Scientist: The target is a lipocalin-like domain-containing protein from Gemmatimonadota, with this sequence: MKRSAVFAAVGMTLLASCKGPGDSEPIPATMPGTYVYAGKGSVFRKPWEFSVRLDLSQDRHFTMTLDKTIDGHRDATETTTGAYALNGDQVLLRVVHEHSGPEKDMHKLKVQGDSLIGEVGWTGTLFLKGIGAPKVVFVKQRS

The starting minibinder is: MPYTARLVMTVEAKGETSYTFEVRYRGRKYLAIYSDDKFYFSPDMPKELRPLVRPRVLEILREEQ

Structure prediction before any mutation:
Amino acid sequence: MKRSAVFAAVGMTLLASCKGPGDSEPIPATMPGTYVYAGKGSVFRKPWEFSVRLDLSQDRHFTMTLDKTIDGHRDATETTTGAYALNGDQVLLRVVHEHSGPEKDMHKLKVQGDSLIGEVGWTGTLFLKGIGAPKVVFVKQRS
Amino acid sequence: MPYTARLVMTVEAKGETSYTFEVRYRGRKYLAIYSDDKFYFSPDMPKELRPLVRPRVLEILREEQ
């Protein structure tokens, strides 16, 4: 009852759609693959570069791999895993932390062509640990 | 009032540059990021400090150019 039902009817596709909340949308064959966001810059005036790979599988899992090099010294690779789902034009990443529990971090990426774009703000930026970029652009790679 | 800010990191990716500043205030460290004419602050940074940090960040970036 109530105003929440109005939200469900709020000009989205709810009135034109019979889909219920929380339905898992099918994964398009074009969604699985490797997406990369890479860049460079400086840390305390030393050159650094980084590469973040986001692998999306057909079975709704993701792996995110972060590699950084600072002043020629490569940091240990950091890997984050979890599940993903689609909600309209968004990819929702649910991170699973072995020691932090499952109440976790859900990060949203907007599908735009062959790219996944996140404007994650400060809290979501820490999801990528140490990159310091409030907006990320993952570009799909060719297999 | 007494705080310091210094540029500690830059990120250049996909045609955007982001500048990360370390802000020290009363023995604590906070981060401020300037990117695409927007500021992002550590959630725990005192709200009264944020308006002071903005013009300081811009001043530092102007001198780095």

Colleague: Every structure and binding outcome here comes from prediction, not from measurement.

Scientist: How does the first candidate fare, with Met9→Ala/Thr10→His/Tyr40→Val in the binder?

Colleague: It ranks level with the start, which remains the parent. On the binder's first strand, Ala9 keeps methionine's contact with target Val43 but trades Trp48 and Gly130 for Ile131, while His10 still hydrogen-bonds to target Ser42. On the fourth strand, Val40 meets target Val120 instead of Pro134.

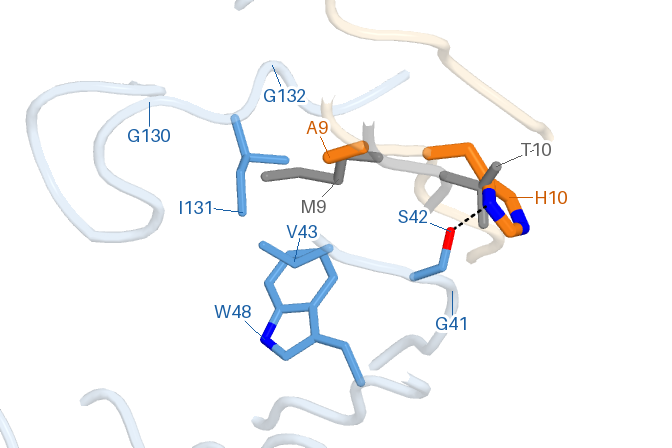
Thr10→His/Met9→Ala near target Ser42, Val43, Trp48 and Ile131, with old side chains gray, new ones orange and target residues blue. The close-ups each come from a single predicted structure, whose polar contacts are dashed; some don't hold up in repeat predictions, and the text doesn't count them.

Scientist: What about Leu31→Ile, on the third strand?

Colleague: Predicted binding is about the same, so the parent stays. Leucine rests against target Trp122, whereas isoleucine finds no lasting partner, suggesting that this contact is dispensable.

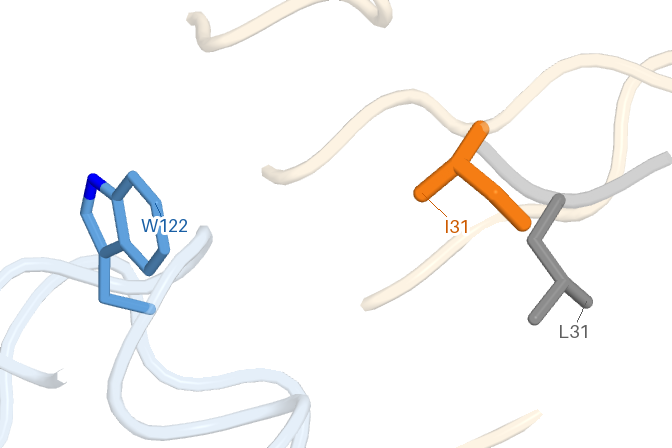
Leu31→Ile beside target Trp122.

Scientist: And Thr10→Leu/Leu31→Trp/Ile33→Asn?

Colleague: That underperforms in silico and is dropped. Leu10 keeps the backbone pairing with target Ser42 but loses threonine's other hydrogen bonds. Trp31 and Asn33 both lose target Trp122, and Asn33 only grazes Gly132 and Pro134. A polar amide may suit that nonpolar patch poorly, though its effect isn't isolated.

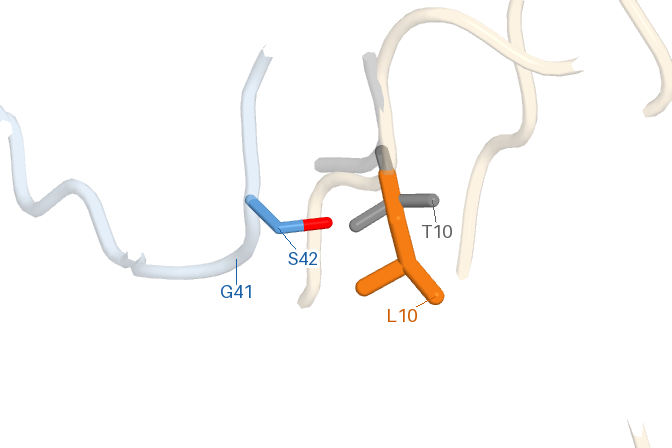
Thr10→Leu beside target Gly41 and Ser42.

Scientist: What does Glu64→Pro do, at the end of the binder's helix?

Colleague: The calculation is indifferent, and glutamate stays. Proline gives up the salt bridge to target Arg45 and forms nothing steady instead, so that charge pair seems to contribute little.

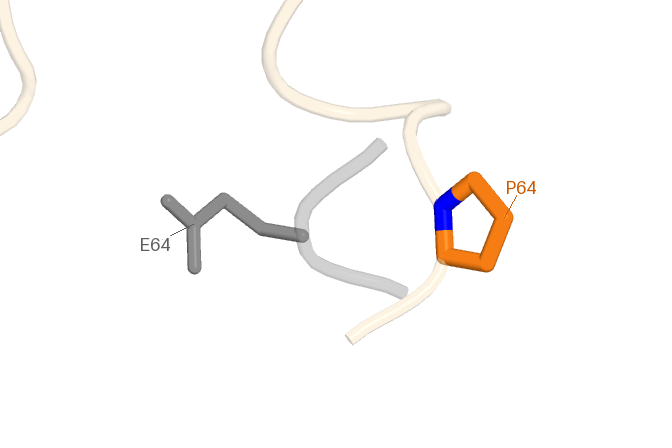
Glu64→Pro, with the old binder laid onto the new pose and no target residue close enough to draw.

Scientist: Back on the first strand, how about Thr10→Leu/Ala13→Asp?

Colleague: It is a large predicted loss and is discarded. In the parent, Thr10 bonds to target Ser42 and Ala13 lies against target Tyr37. The candidate cannot be placed reliably, so its contacts are unknown. Burying a charge against that aromatic ring could be costly, but Leu10 may share the blame.

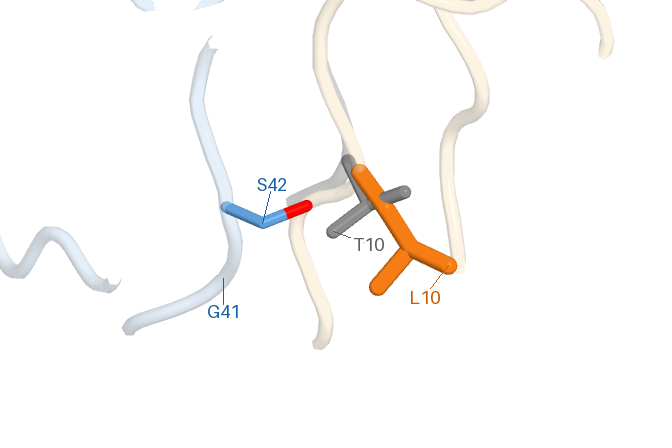
Thr10→Leu near target Gly41 and Ser42, with the candidate laid onto the parent's pose.

Scientist: What comes of Thr10→Val/Glu16→Met?

Colleague: The ranking hardly moves, and the parent stands. Valine has threonine's branched shape without its hydroxyl, and its backbone still bonds to target Ser42 and Trp48. Met16, on the second strand, loses the salt bridge to target Lys135. Neither hydroxyl nor bridge appears essential.

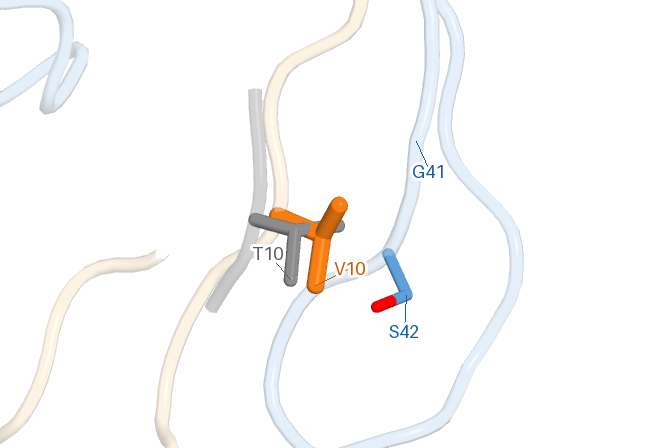
Thr10→Val next to target Gly41 and Ser42.

Scientist: And Met9→Phe/Ala13→Met/Glu64→Met?

Colleague: The calculation strongly disfavors it, so none is kept. The original residues touch the target at Val43, Trp48 and Gly130, at Tyr37, and at Arg45, respectively. No trustworthy complex emerges for the candidate. Extra bulk on the first strand is a plausible cause, but this combination can't establish that.

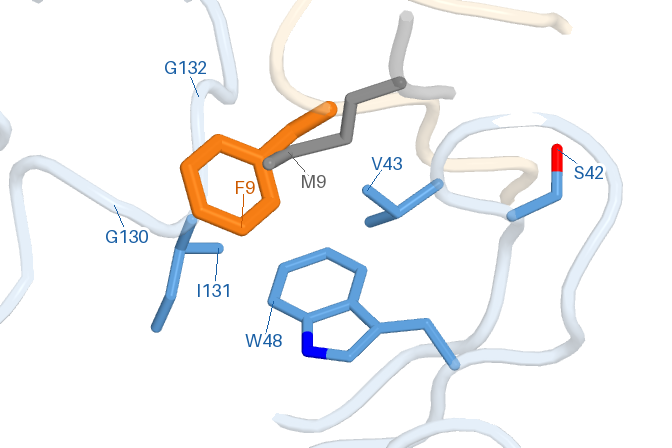
Met9→Phe among target Val43, Trp48 and Gly130 to Gly132.

Scientist: What happens with Ala13→Met alone?

Colleague: It ranks far worse and is rejected, again without a dependable binding geometry. This substitution is therefore enough for a large predicted loss. Alanine's methyl group probably fits a space beside target Tyr37 that suits a long side chain poorly.

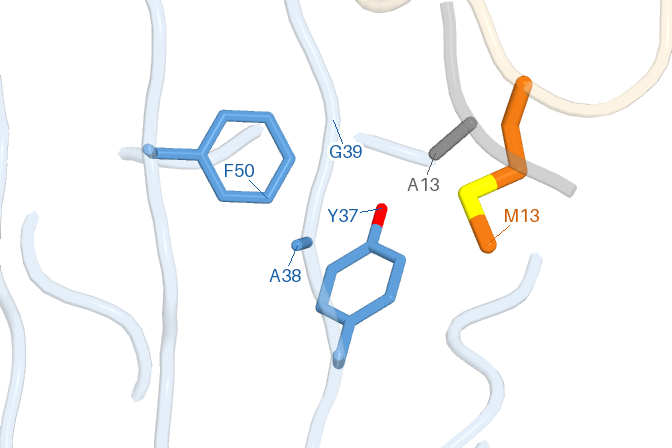
Ala13→Met near target Tyr37, Gly39 and Phe50.

Scientist: How does Val8→Ile/Lys14→Ala compare?

Colleague: It outperforms the parent in silico and takes its place. Ile8 keeps valine's backbone pairing and side-chain contact with target Phe44, offering the ring a little more hydrocarbon. In the loop after the strand, Ala14 retains target Val137 but loses Tyr37. Removing a flexible, charged lysine might help too, and the effects can't be separated.

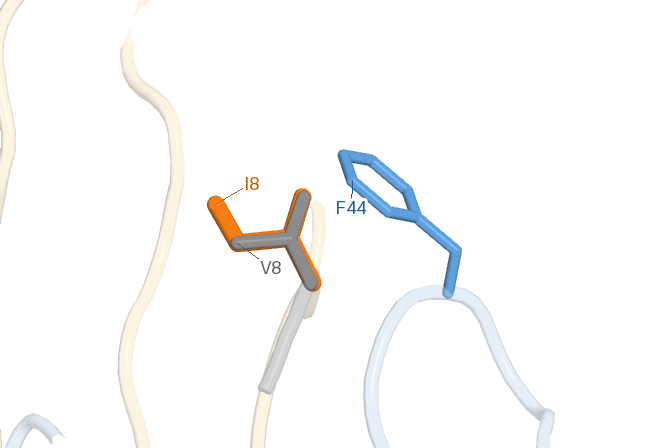
Val8→Ile beside target Phe44.

Scientist: From that parent, what about Leu31→Glu/Ile33→Val?

Colleague: There is no clear predicted gain or loss, so neither is adopted. Both residues still reach target Trp122, and the shorter Val33 keeps Pro134 while losing Gly132. Binder Glu64 also loses its bridge to target Arg45. Position 31 apparently tolerates even a charge.

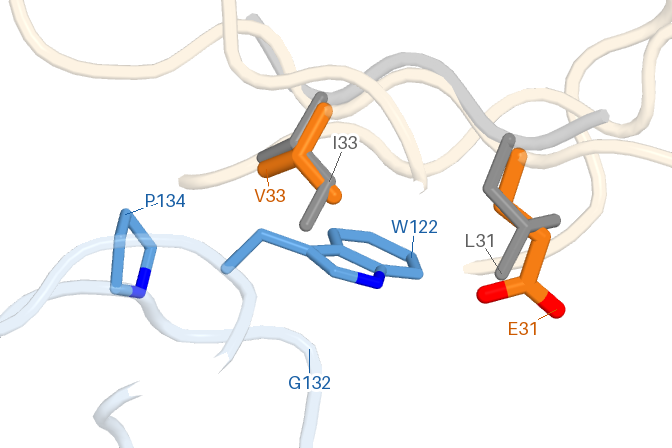
Leu31→Glu/Ile33→Val near target Trp122, Gly132 and Pro134.

Scientist: And Glu12→Tyr/Ala13→Thr?

Colleague: The pair is predicted to impair binding and is set aside. Tyr12 preserves the backbone bond to target Lys40 and adds contact with Lys40 and Gly41. Thr13 still meets target Tyr37, but binder Ala14 loses target Val137. That fits a need for a small residue at 13, although the tyrosine could contribute.

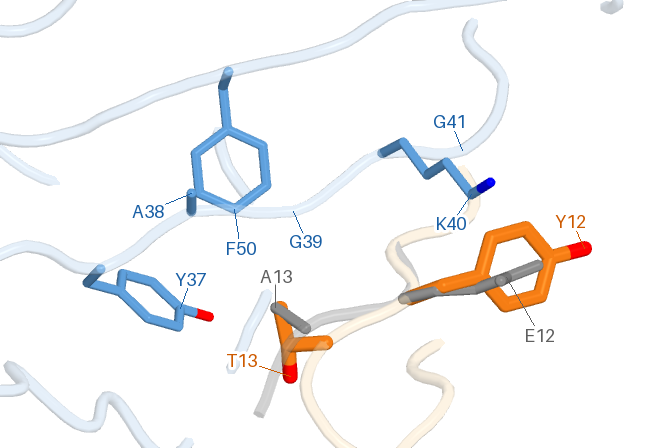
Glu12→Tyr/Ala13→Thr along target Tyr37 to Gly41, with Phe50.

Scientist: Where does Thr10→Val/Leu31→Ile/Tyr40→Phe land?

Colleague: It ranks worse, leaving the parent in place. Val10 retains only the backbone pairing with target Ser42, Ile31 loses target Trp122, and Phe40 touches target Val120 as well as Pro134. The first two substitutions are tolerated in earlier candidates, so either small costs add up or the tyrosine hydroxyl matters in a way the contacts don't show.

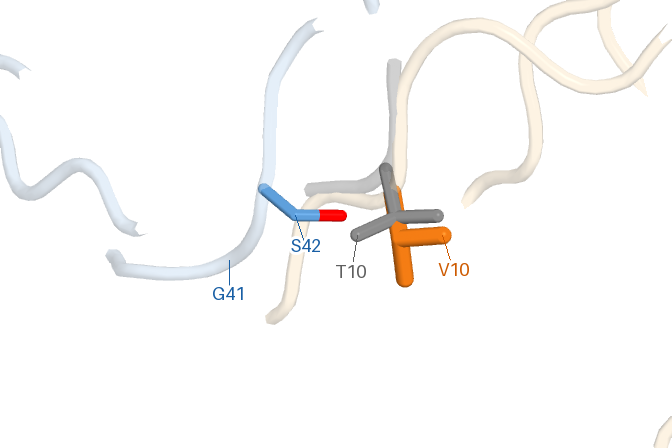
Thr10→Val alongside target Gly41 and Ser42.

Scientist: What does the charge reversal Arg6→Glu do?

Colleague: It is neutral in silico, and the parent is unchanged. Arg6, early in the first strand, only brushes target Phe44, and glutamate has no consistent contact. The bridge from binder Glu64 to target Arg45 disappears, again without evident cost.

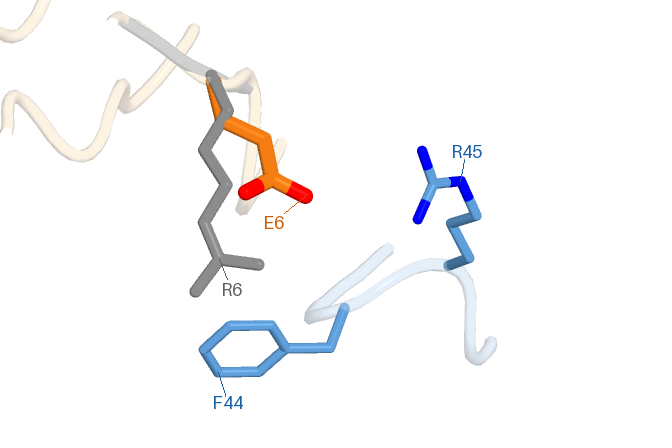
Arg6→Glu near target Phe44 and Arg45.

Scientist: And Thr10→Val/Glu12→Arg/Leu31→Ala?

Colleague: That roughly ties with the parent and isn't carried forward. Val10 and Arg12 maintain backbone pairing with target Ser42 and Lys40, though threonine's other bonds go. Even the small Ala31 touches target Trp122. Position 12 may accept the opposite charge because its bond comes from the main chain.

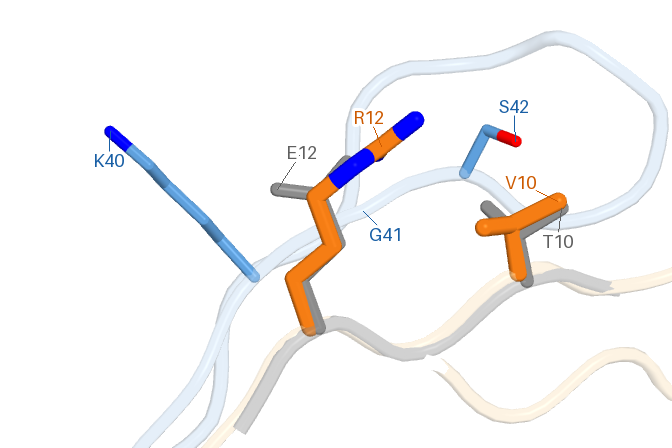
Thr10→Val/Glu12→Arg along target Lys40, Gly41 and Ser42.

Scientist: How about Met9→Gln?

Colleague: This is a predicted gain, and it becomes the parent. Methionine lies against target Val43 and Trp48. Glutamine keeps Trp48, gives up Val43 and hydrogen-bonds to the target backbone at Gly130 and Gly132. With similar reach and a polar tip, it probably satisfies loop backbone groups that methionine cannot. Nearby, binder Glu12 gains contact with target Lys40, while binder Val11 loses target Trp48.

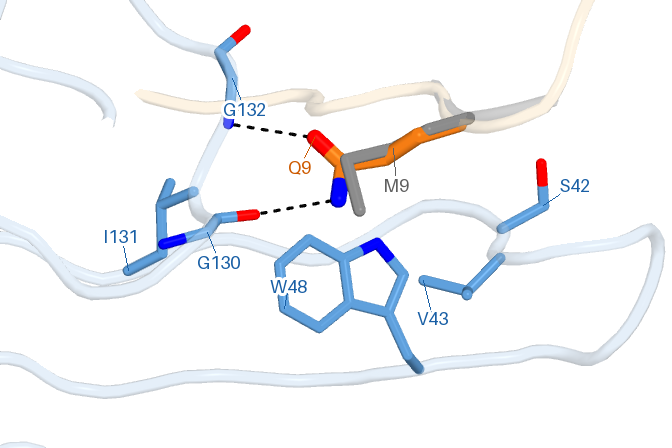
Met9→Gln among target Val43, Trp48, Gly130 and Gly132.

Scientist: What does Ala13→Met do in this background?

Colleague: It underperforms by a wide margin in silico, so alanine stays. Methionine touches target Val137 as well as Tyr37, and binder Thr20 gains a bond to the backbone of target Gly132. However, binder Val11, Ala14 and Tyr40 lose target Ile131, Val137 and Gly121, respectively. Accommodating the longer side chain seems to disturb the fit elsewhere.

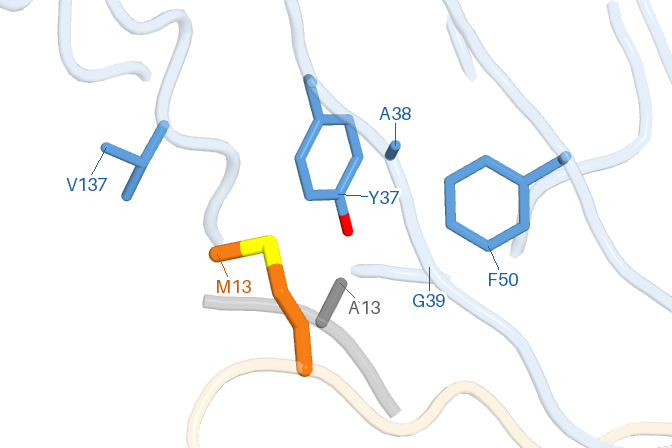
Ala13→Met near target Tyr37, Phe50 and Val137.

Scientist: And Arg6→Glu/Glu16→Ile/Leu31→Ile?

Colleague: The calculation favors it, making it the new parent. Ile16 settles against target Lys135, which glutamate only skims in the previous parent, perhaps using the lysine's hydrocarbon stem. Ile31 keeps target Trp122, and Glu6 has no stable partner. Binder Val11 loses target Gly132, and binder Ile33 loses Trp122. The substitutions at 6 and 31 are each neutral alone on earlier parents, which points toward Ile16 without isolating it.

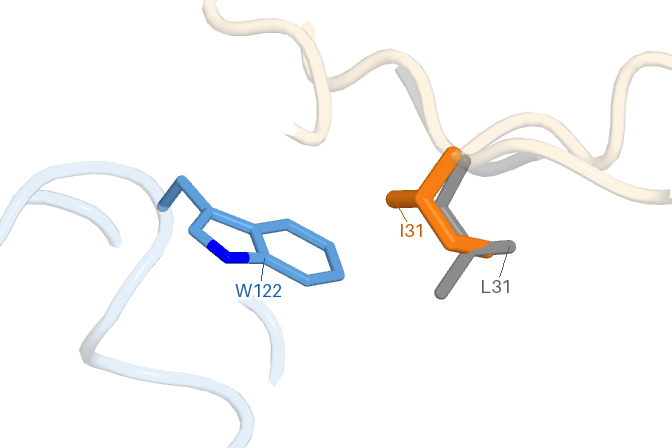
Leu31→Ile next to target Trp122.

Scientist: What about Val11→Tyr, in the first strand?

Colleague: It is predicted to impair binding, and valine is retained. Valine sits against target Phe50 and Ile131. Tyrosine also reaches Trp48, Gly132 and Ala133, bonding to the backbone of the latter two. But binder Gln9 exchanges its bonds to target Gly130 and Gly132 for a bond to Ile131 and contact with Val43, and binder Thr10 loses a bond to the backbone of target Ser42. The ring seems to win contacts at its neighbors' expense.

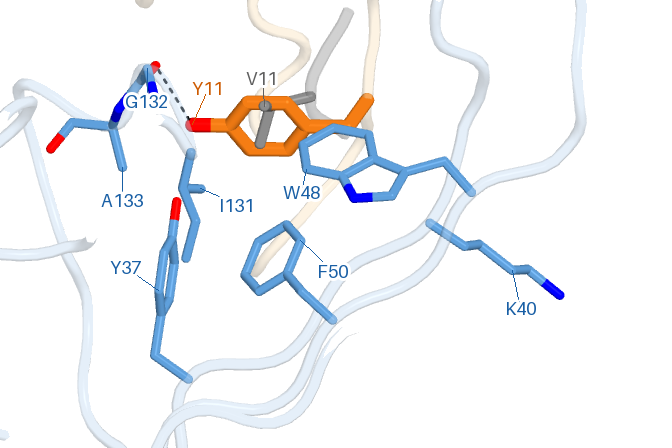
Val11→Tyr among target Trp48, Phe50 and Ile131 to Ala133.

Scientist: Which design is best overall?

Colleague: The one carrying Arg6→Glu/Val8→Ile/Met9→Gln/Lys14→Ala/Glu16→Ile/Leu31→Ile. It ranks far better than the start, and its interface is predicted with confidence. Its sequence is: MPYTAELIQTVEAAGITSYTFEVRYRGRKYIAIYSDDKFYFSPDMPKELRPLVRPRVLEILREEQ

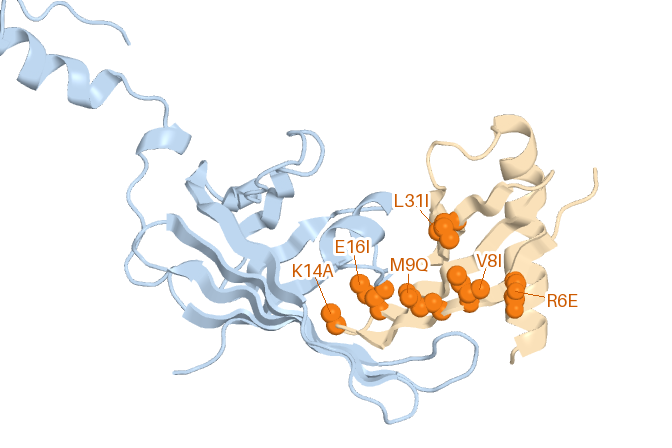
The whole final complex, with the target pale blue, the binder pale orange and side chains that differ from the start as orange spheres.

Scientist: So what does this target want from a binder?

Colleague: The predictions favor a first strand whose positions 8, 10 and 12 pair with the backbone of target Phe44, Ser42 and Lys40. Along it, they favor glutamine at 9 to bond with the target loop at Gly130 and Gly132, a compact valine at 11 against target Phe50 and Ile131, and a small alanine at 13 against target Tyr37. Threonine at 10 adds hydrogen bonds, though it is sometimes replaceable.

Nonpolar Ile8, Ala14 and Ile16 suit target Phe44, Val137 and Lys135, but their predicted gains come only in combinations. Binder Ile33 and Tyr40 cover target Pro134, and a hydrophobic residue at 33 looks the safer choice. Binder position 31 is permissive, and the starting salt bridges appear optional. The calculations disfavor tyrosine at 11 and, most consistently, candidates with a residue larger than alanine at 13.